# Editing a nanobody against a Streptomyces DUF4352 domain-containing protein

The target, a DUF4352 domain-containing protein from Streptomyces: MSVTVVSAKYVTPAEVGTTNKPQGQYVELTLTMKDTGKSPARVMTYGNLKWEDSSTAAQDVTTLEGVGTGASLDTEYKPGQSVTGKLVLDVARKGGVLSYTYTEDPDAEAVFKVKLPSA

The starting nanobody, numbered sequentially rather than by an antibody scheme: QVKLEESGGGSVQTGGSLRLTCAASGRTSSILSVGWFRQAPGKEREFVSGILWSGPITGYADSVKGRFTISRDNAKNTVDLQMNSLKPEDTAIYYCAAKVPVSEGGRRGVEFYWGQGTQVTVSS

All structures and changes in binding here come from computation, and none has been measured.

## L52N+G106S+F112N

With L52N in CDR2 and G106S+F112N in CDR3, the mutant scores below the starting nanobody, which remains the working design. Originally, the binder's Phe112 rests against target Glu104, its Gly106 pairs backbones with target Glu65, and its Leu52 grazes target Tyr102. The mutant cannot be placed reliably on the target, so its contacts are unknown. Losing the ring at 112 may matter, but any of the edits could be responsible.

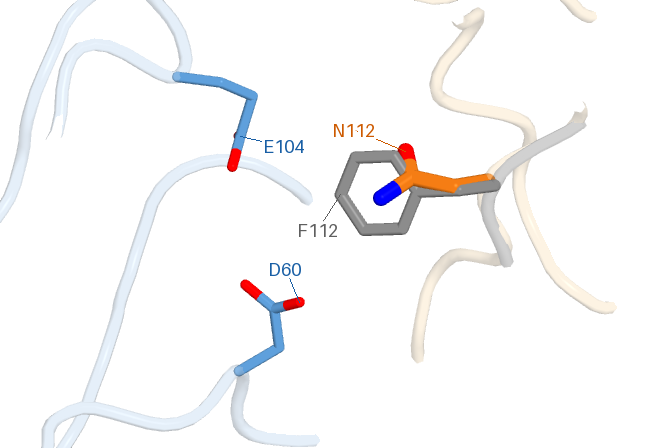
F112N, overlaid on the earlier design's pose, with the old side chain in gray, the new one in orange and target Asp60 and Glu104 in blue. The close-ups each come from a single predicted structure, whose polar contacts are dashed; the description keeps to bonds found in a majority of the models.

## S54N+G59D+R107G

Computed binding goes down with S54N+G59D+R107G. In the working design, CDR3's Arg107 forms a salt bridge with target Asp90 and hydrogen bonds to the target's Tyr26 and Lys21 backbone, while Ser54 and Gly59 in CDR2 only skim the surface. Glycine cannot replace those arginine contacts and may loosen the loop. With no dependable model of this complex, though, the CDR2 edits remain suspects too.

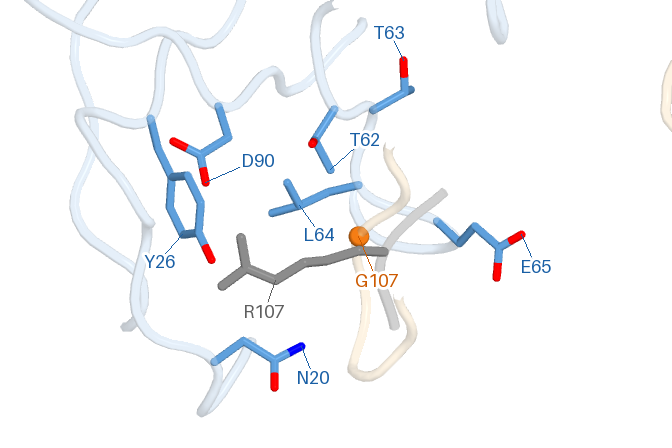
R107G among target residues including Tyr26, Thr62 and Asp90.

## L32K

L32K, alone in CDR1, is predicted to bind worse and is dropped. The binder's Leu32 lies against target Met44 and Tyr46, a largely nonpolar pair of side chains. Where the lysine ends up is uncertain, but a long, charged residue plausibly pays a price for shedding water in this spot.

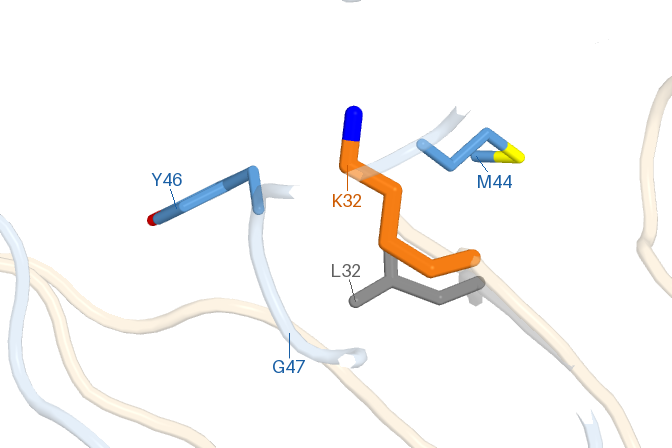
L32K beside target Met44, Tyr46 and Gly47.

## P101V+F112K

The CDR3 pair P101V+F112K leaves computed binding about the same and is not kept. Binder Val101 has less contact with target Tyr46 than the proline had. Binder Lys112 still lies against target Glu104 and adds a salt bridge to it. A loss and a gain may cancel, or neither may matter much.

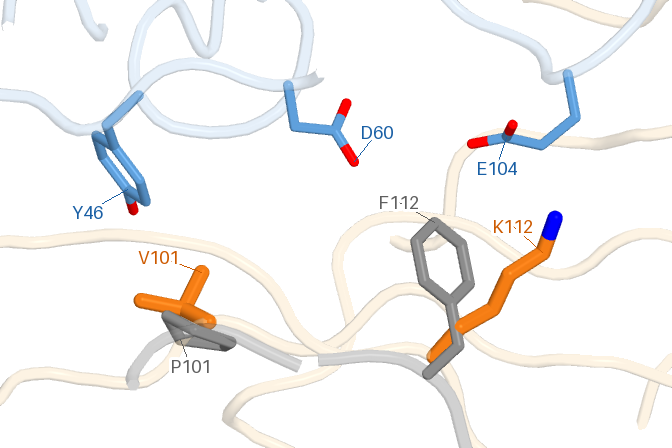
P101V and F112K with target Tyr46, Asp60 and Glu104.

## G50D

G50D, in CDR2, scores far above the working design and takes its place. Glycine hardly reaches target Thr103, whereas aspartate packs against it, hydrogen bonds to it and also bonds to the backbone of target Glu104. Elsewhere, binder Lys99 gains a hydrogen bond to target Asn48 and loses its packing on Glu104.

Since the edit comes alone, the credit is clear. A short polar side chain appears to fill a gap and supply partners for the polar groups of this target loop.

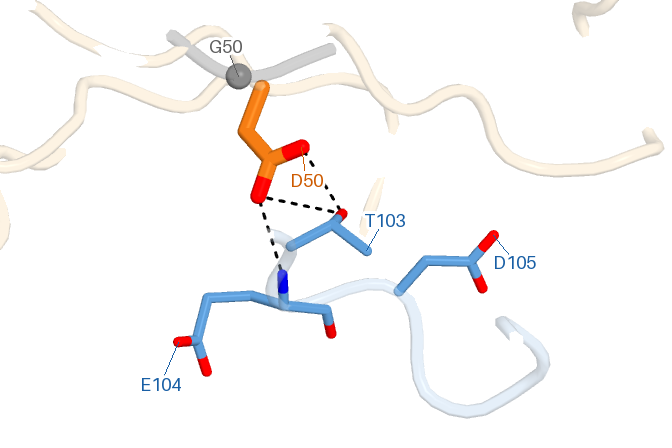
G50D next to target Thr103, Glu104 and Asp105.

## I57L

I57L makes no real difference to predicted binding, so isoleucine stays. Both residues sit against target Tyr102 from CDR2. They share a size and a hydrophobic character, and the contact seems indifferent to where the side chain branches.

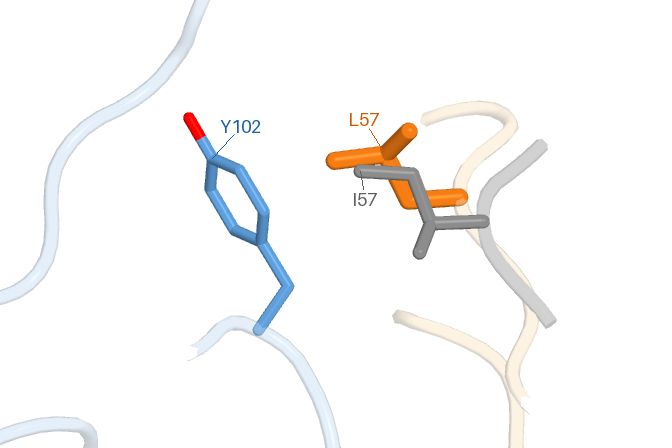
I57L alongside target Tyr102.

## I57F+P101R+F112Y

With I57F+P101R+F112Y, computed binding goes up sharply, and the mutant becomes the working design. Binder Phe57 keeps the contact with target Tyr102 and extends it to Thr103. Binder Arg101 lies against target Tyr46, as proline did, and the neighboring binder Val102 gains a backbone hydrogen bond to that tyrosine.

Where binder Phe112 only packed against target Glu104, Tyr112 contacts both Asp60 and Glu104 and hydrogen bonds to each. A ring with a hydroxyl looks well suited to these acids, although its share of the gain cannot be separated out. Binder Lys99, meanwhile, loses its bond to target Asn48 and sits near the like-charged target Lys50.

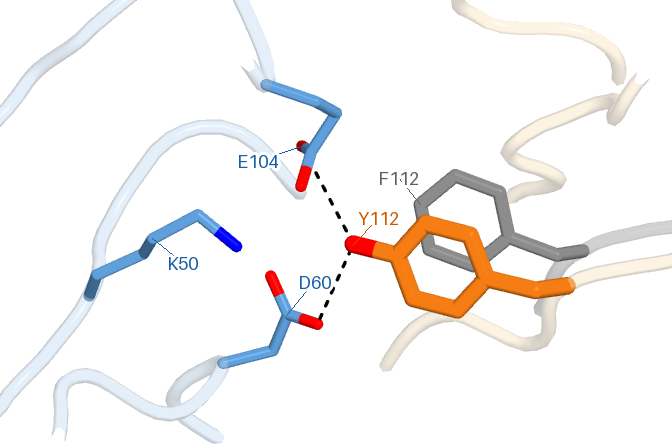
F112Y with target Lys50, Asp60 and Glu104.

## F57T+R108Q

The F57T+R108Q mutant is predicted to bind far worse. Binder Thr57 still meets target Tyr102 but no longer reaches Thr103. In CDR3, Gln108 preserves arginine's packing on target Tyr46 and Glu65 and its backbone bond to Thr63, and it hydrogen bonds to Glu65. The binder's Leu32, Leu52 and Arg107 also lose packing. Less bulk at 57, the missing positive charge beside Glu65, or both could explain the fall.

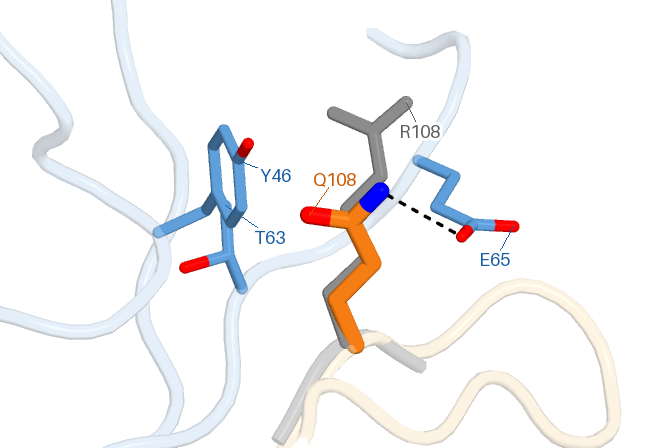
R108Q near target Tyr46, Thr63 and Glu65.

## G59E

G59E scores level with the working design and is left behind. Glycine at this CDR2 position has no lasting contact, while glutamate reaches the target's Thr103, Asp105 and Ala108. It also brings a negative charge close to Asp105, and that repulsion may offset the extra packing.

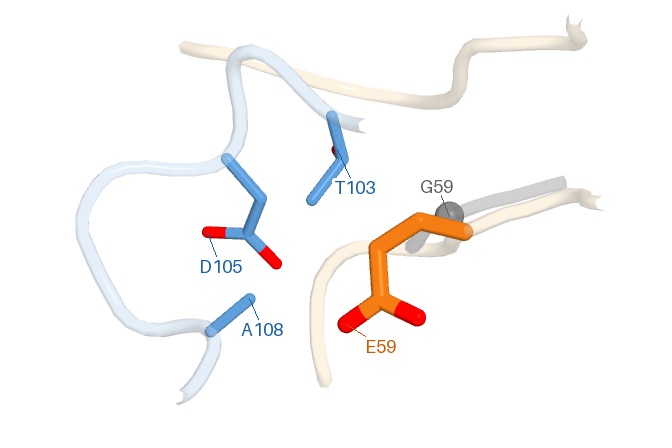
G59E with target Thr103, Asp105 and Ala108.

## L32I+D50N

Computed binding holds steady with L32I+D50N, and the working design is unchanged. Binder Ile32 touches target Gly47 as leucine does. Binder Asn50 retains the packing and hydrogen bond with target Thr103, but bonds to the backbone of target Tyr102 instead of Glu104. This suggests that position 50 depends more on a short hydrogen-bonding side chain than on negative charge.

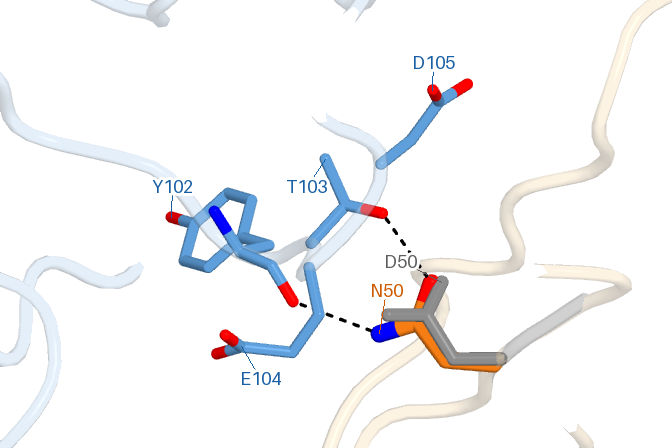
D50N beside the target stretch from Tyr102 to Asp105.

## L32N+L52Y

L32N+L52Y is predicted to bind better, and both edits enter the working design. Binder Asn32 trades leucine's contact with target Gly47 for a hydrogen bond to target Asn48. Binder Tyr52 stays against target Tyr102 and adds both packing and a hydrogen bond with Asn48, while binder Phe57 lets go of Thr103.

The two new side chains converge on one target asparagine, offering polar partners that leucines cannot. That is a plausible source of the gain, though neither edit is tested alone.

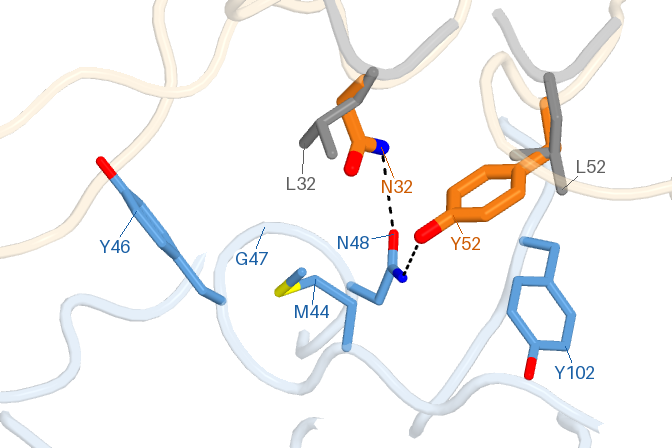
L32N and L52Y with target residues including Gly47, Asn48 and Tyr102.

## S103G+R108Y

S103G+R108Y, both in CDR3, scores below the working design. Binder Ser103 hydrogen bonds to target Glu65 and, through its backbone, to target Tyr46; glycine keeps neither bond. Binder Tyr108 packs much as arginine does, but replaces the salt bridge to Glu65 with a hydrogen bond. Both edits thus alter the hold on the same glutamate, which may account for the loss.

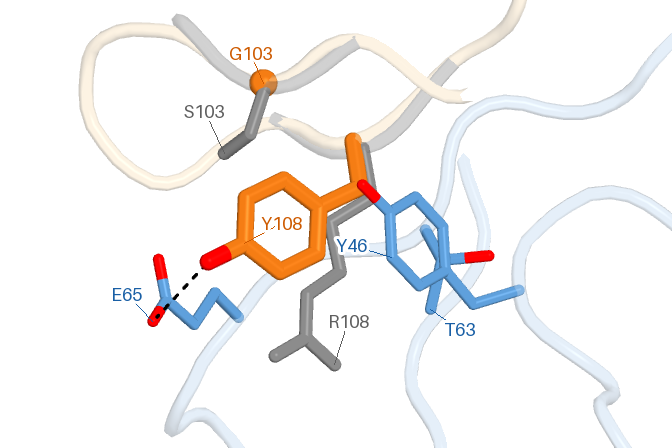
S103G and R108Y around target Tyr46, Thr63 and Glu65.

## F57N+G106F+R108K

Computed binding goes down steeply with F57N+G106F+R108K. The edited positions retain their contacts: binder Asn57 meets target Tyr102, binder Lys108 keeps the salt bridge to target Glu65, and binder Phe106 even adds packing on target Asn20 and Leu64.

Their neighbors fare less well. The binder's Ser103, Gly105 and Arg107 lose hydrogen bonds to target Tyr46, Asn20 and Tyr26, respectively. A bulky replacement for glycine may distort CDR3, though losing the ring at 57 or the arginine at 108 could also contribute.

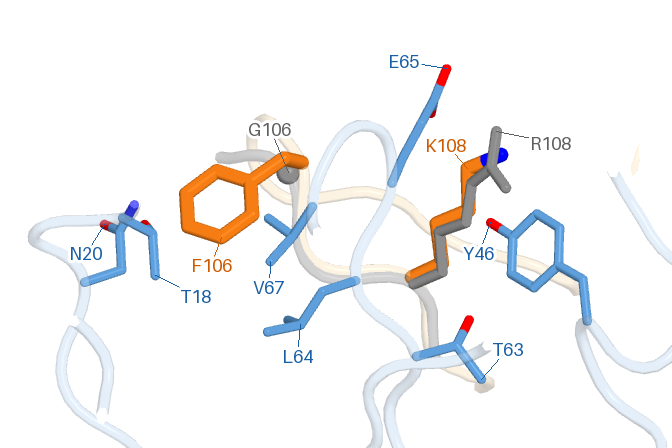
G106F and R108K with target residues including Asn20, Tyr46, Leu64 and Glu65.

## G105N+R107L

G105N+R107L is predicted to bind about as well as the working design and is not adopted. Binder Asn105 preserves the backbone hydrogen bond to target Asn20. Binder Leu107 gives up arginine's salt bridge to target Asp90 and its bonds to Lys21 and Tyr26, yet stays against Thr62 and adds contact with Asn20. Those polar links may be worth less than they look, or the new packing may compensate.

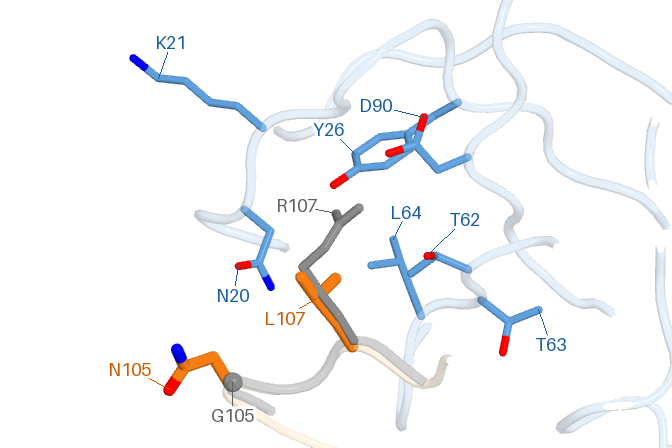
G105N and R107L with target residues including Asn20, Tyr26, Thr62 and Asp90.

## D50G+F57T+G109S

The D50G+F57T+G109S mutant scores far below the working design. Returning binder position 50 to glycine erases its bonds to target Thr103 and Glu104, a likely cause given what G50D did alone. The other edits may add to the damage. Binder Thr57 offers target Tyr102 a smaller side chain, and although binder Ser109 only brushes the target, the adjacent Arg108 loses its salt bridge to target Glu65.

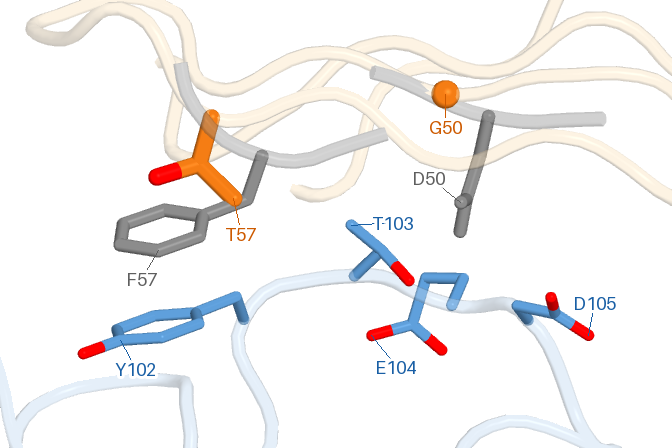
D50G and F57T beside target Tyr102, Thr103, Glu104 and Asp105.

## K99R+R101A

With K99R+R101A in CDR3, the nanobody is predicted to bind much worse. Binder Arg99 reproduces lysine's contacts, including salt bridges to target Asp60 and Glu104, and binder Ala101 still touches target Tyr46, so the direct contacts do not explain the result.

Nearby, the binder's Val102 and Ser103 lose their backbone bonds to Tyr46, and its Tyr112 loses the bond to Asp60. The edits may shift CDR3, at a cost that new contacts with target Arg42 and Met44 do not repay.

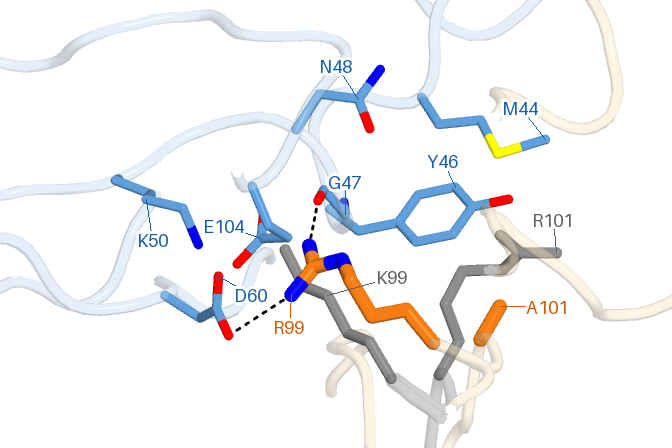
K99R and R101A with target residues including Tyr46, Gly47, Asp60 and Glu104.

## L32N+G50D+L52Y+I57F+P101R+F112Y

The best design overall carries G50D, I57F+P101R+F112Y and L32N+L52Y. It is predicted to bind far better than the starting nanobody, and its interface is modelled with confidence.

Its sequence: QVKLEESGGGSVQTGGSLRLTCAASGRTSSINSVGWFRQAPGKEREFVSDIYWSGPFTGYADSVKGRFTISRDNAKNTVDLQMNSLKPEDTAIYYCAAKVRVSEGGRRGVEYYWGQGTQVTVSS

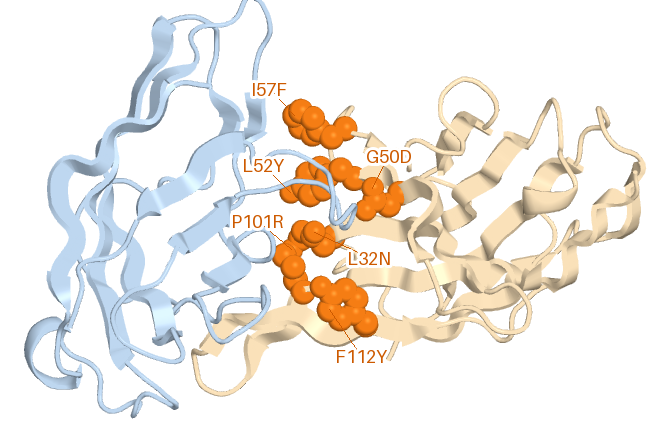
The whole final complex, with the target in pale blue, the binder in pale orange and the side chains that differ from the start as orange spheres.

## What this target wants from a binder

The predictions most clearly favor a short hydrogen-bonding side chain at binder position 50, facing target Thr103. Aspartate works, and asparagine appears to as well. Along the same target loop, the binder's framework Phe47 covers Glu104 through Pro106, and its Phe57 rests on Tyr102. A large hydrophobic residue seems preferable at 57, since every mutant with threonine or asparagine there scores far lower, though always with other edits. Binder Asn32 and Tyr52 are favored together as polar partners for target Asn48.

In CDR3, the favored design meets the target's acids with positive charges and hydrogen-bond donors: binder Lys99 and Tyr112 for Asp60 and Glu104, and binder Ser103 and Arg108 for Glu65. Binder Arg101 lies against target Tyr46, and the loop's backbone bonds to the target's Asn20, Tyr46, Thr63 and Glu65. Position 107 appears to accept leucine as well as arginine.

The predictions argue against glycine at binder position 50 and lysine at 32. They also disfavor, with less certainty about the individual edits, K99R+R101A and combinations that replace the binder's Ser103, Gly106 or Arg108. Extra contact alone is not enough, particularly when it brings like charges together or comes at the expense of CDR3's backbone hydrogen bonds.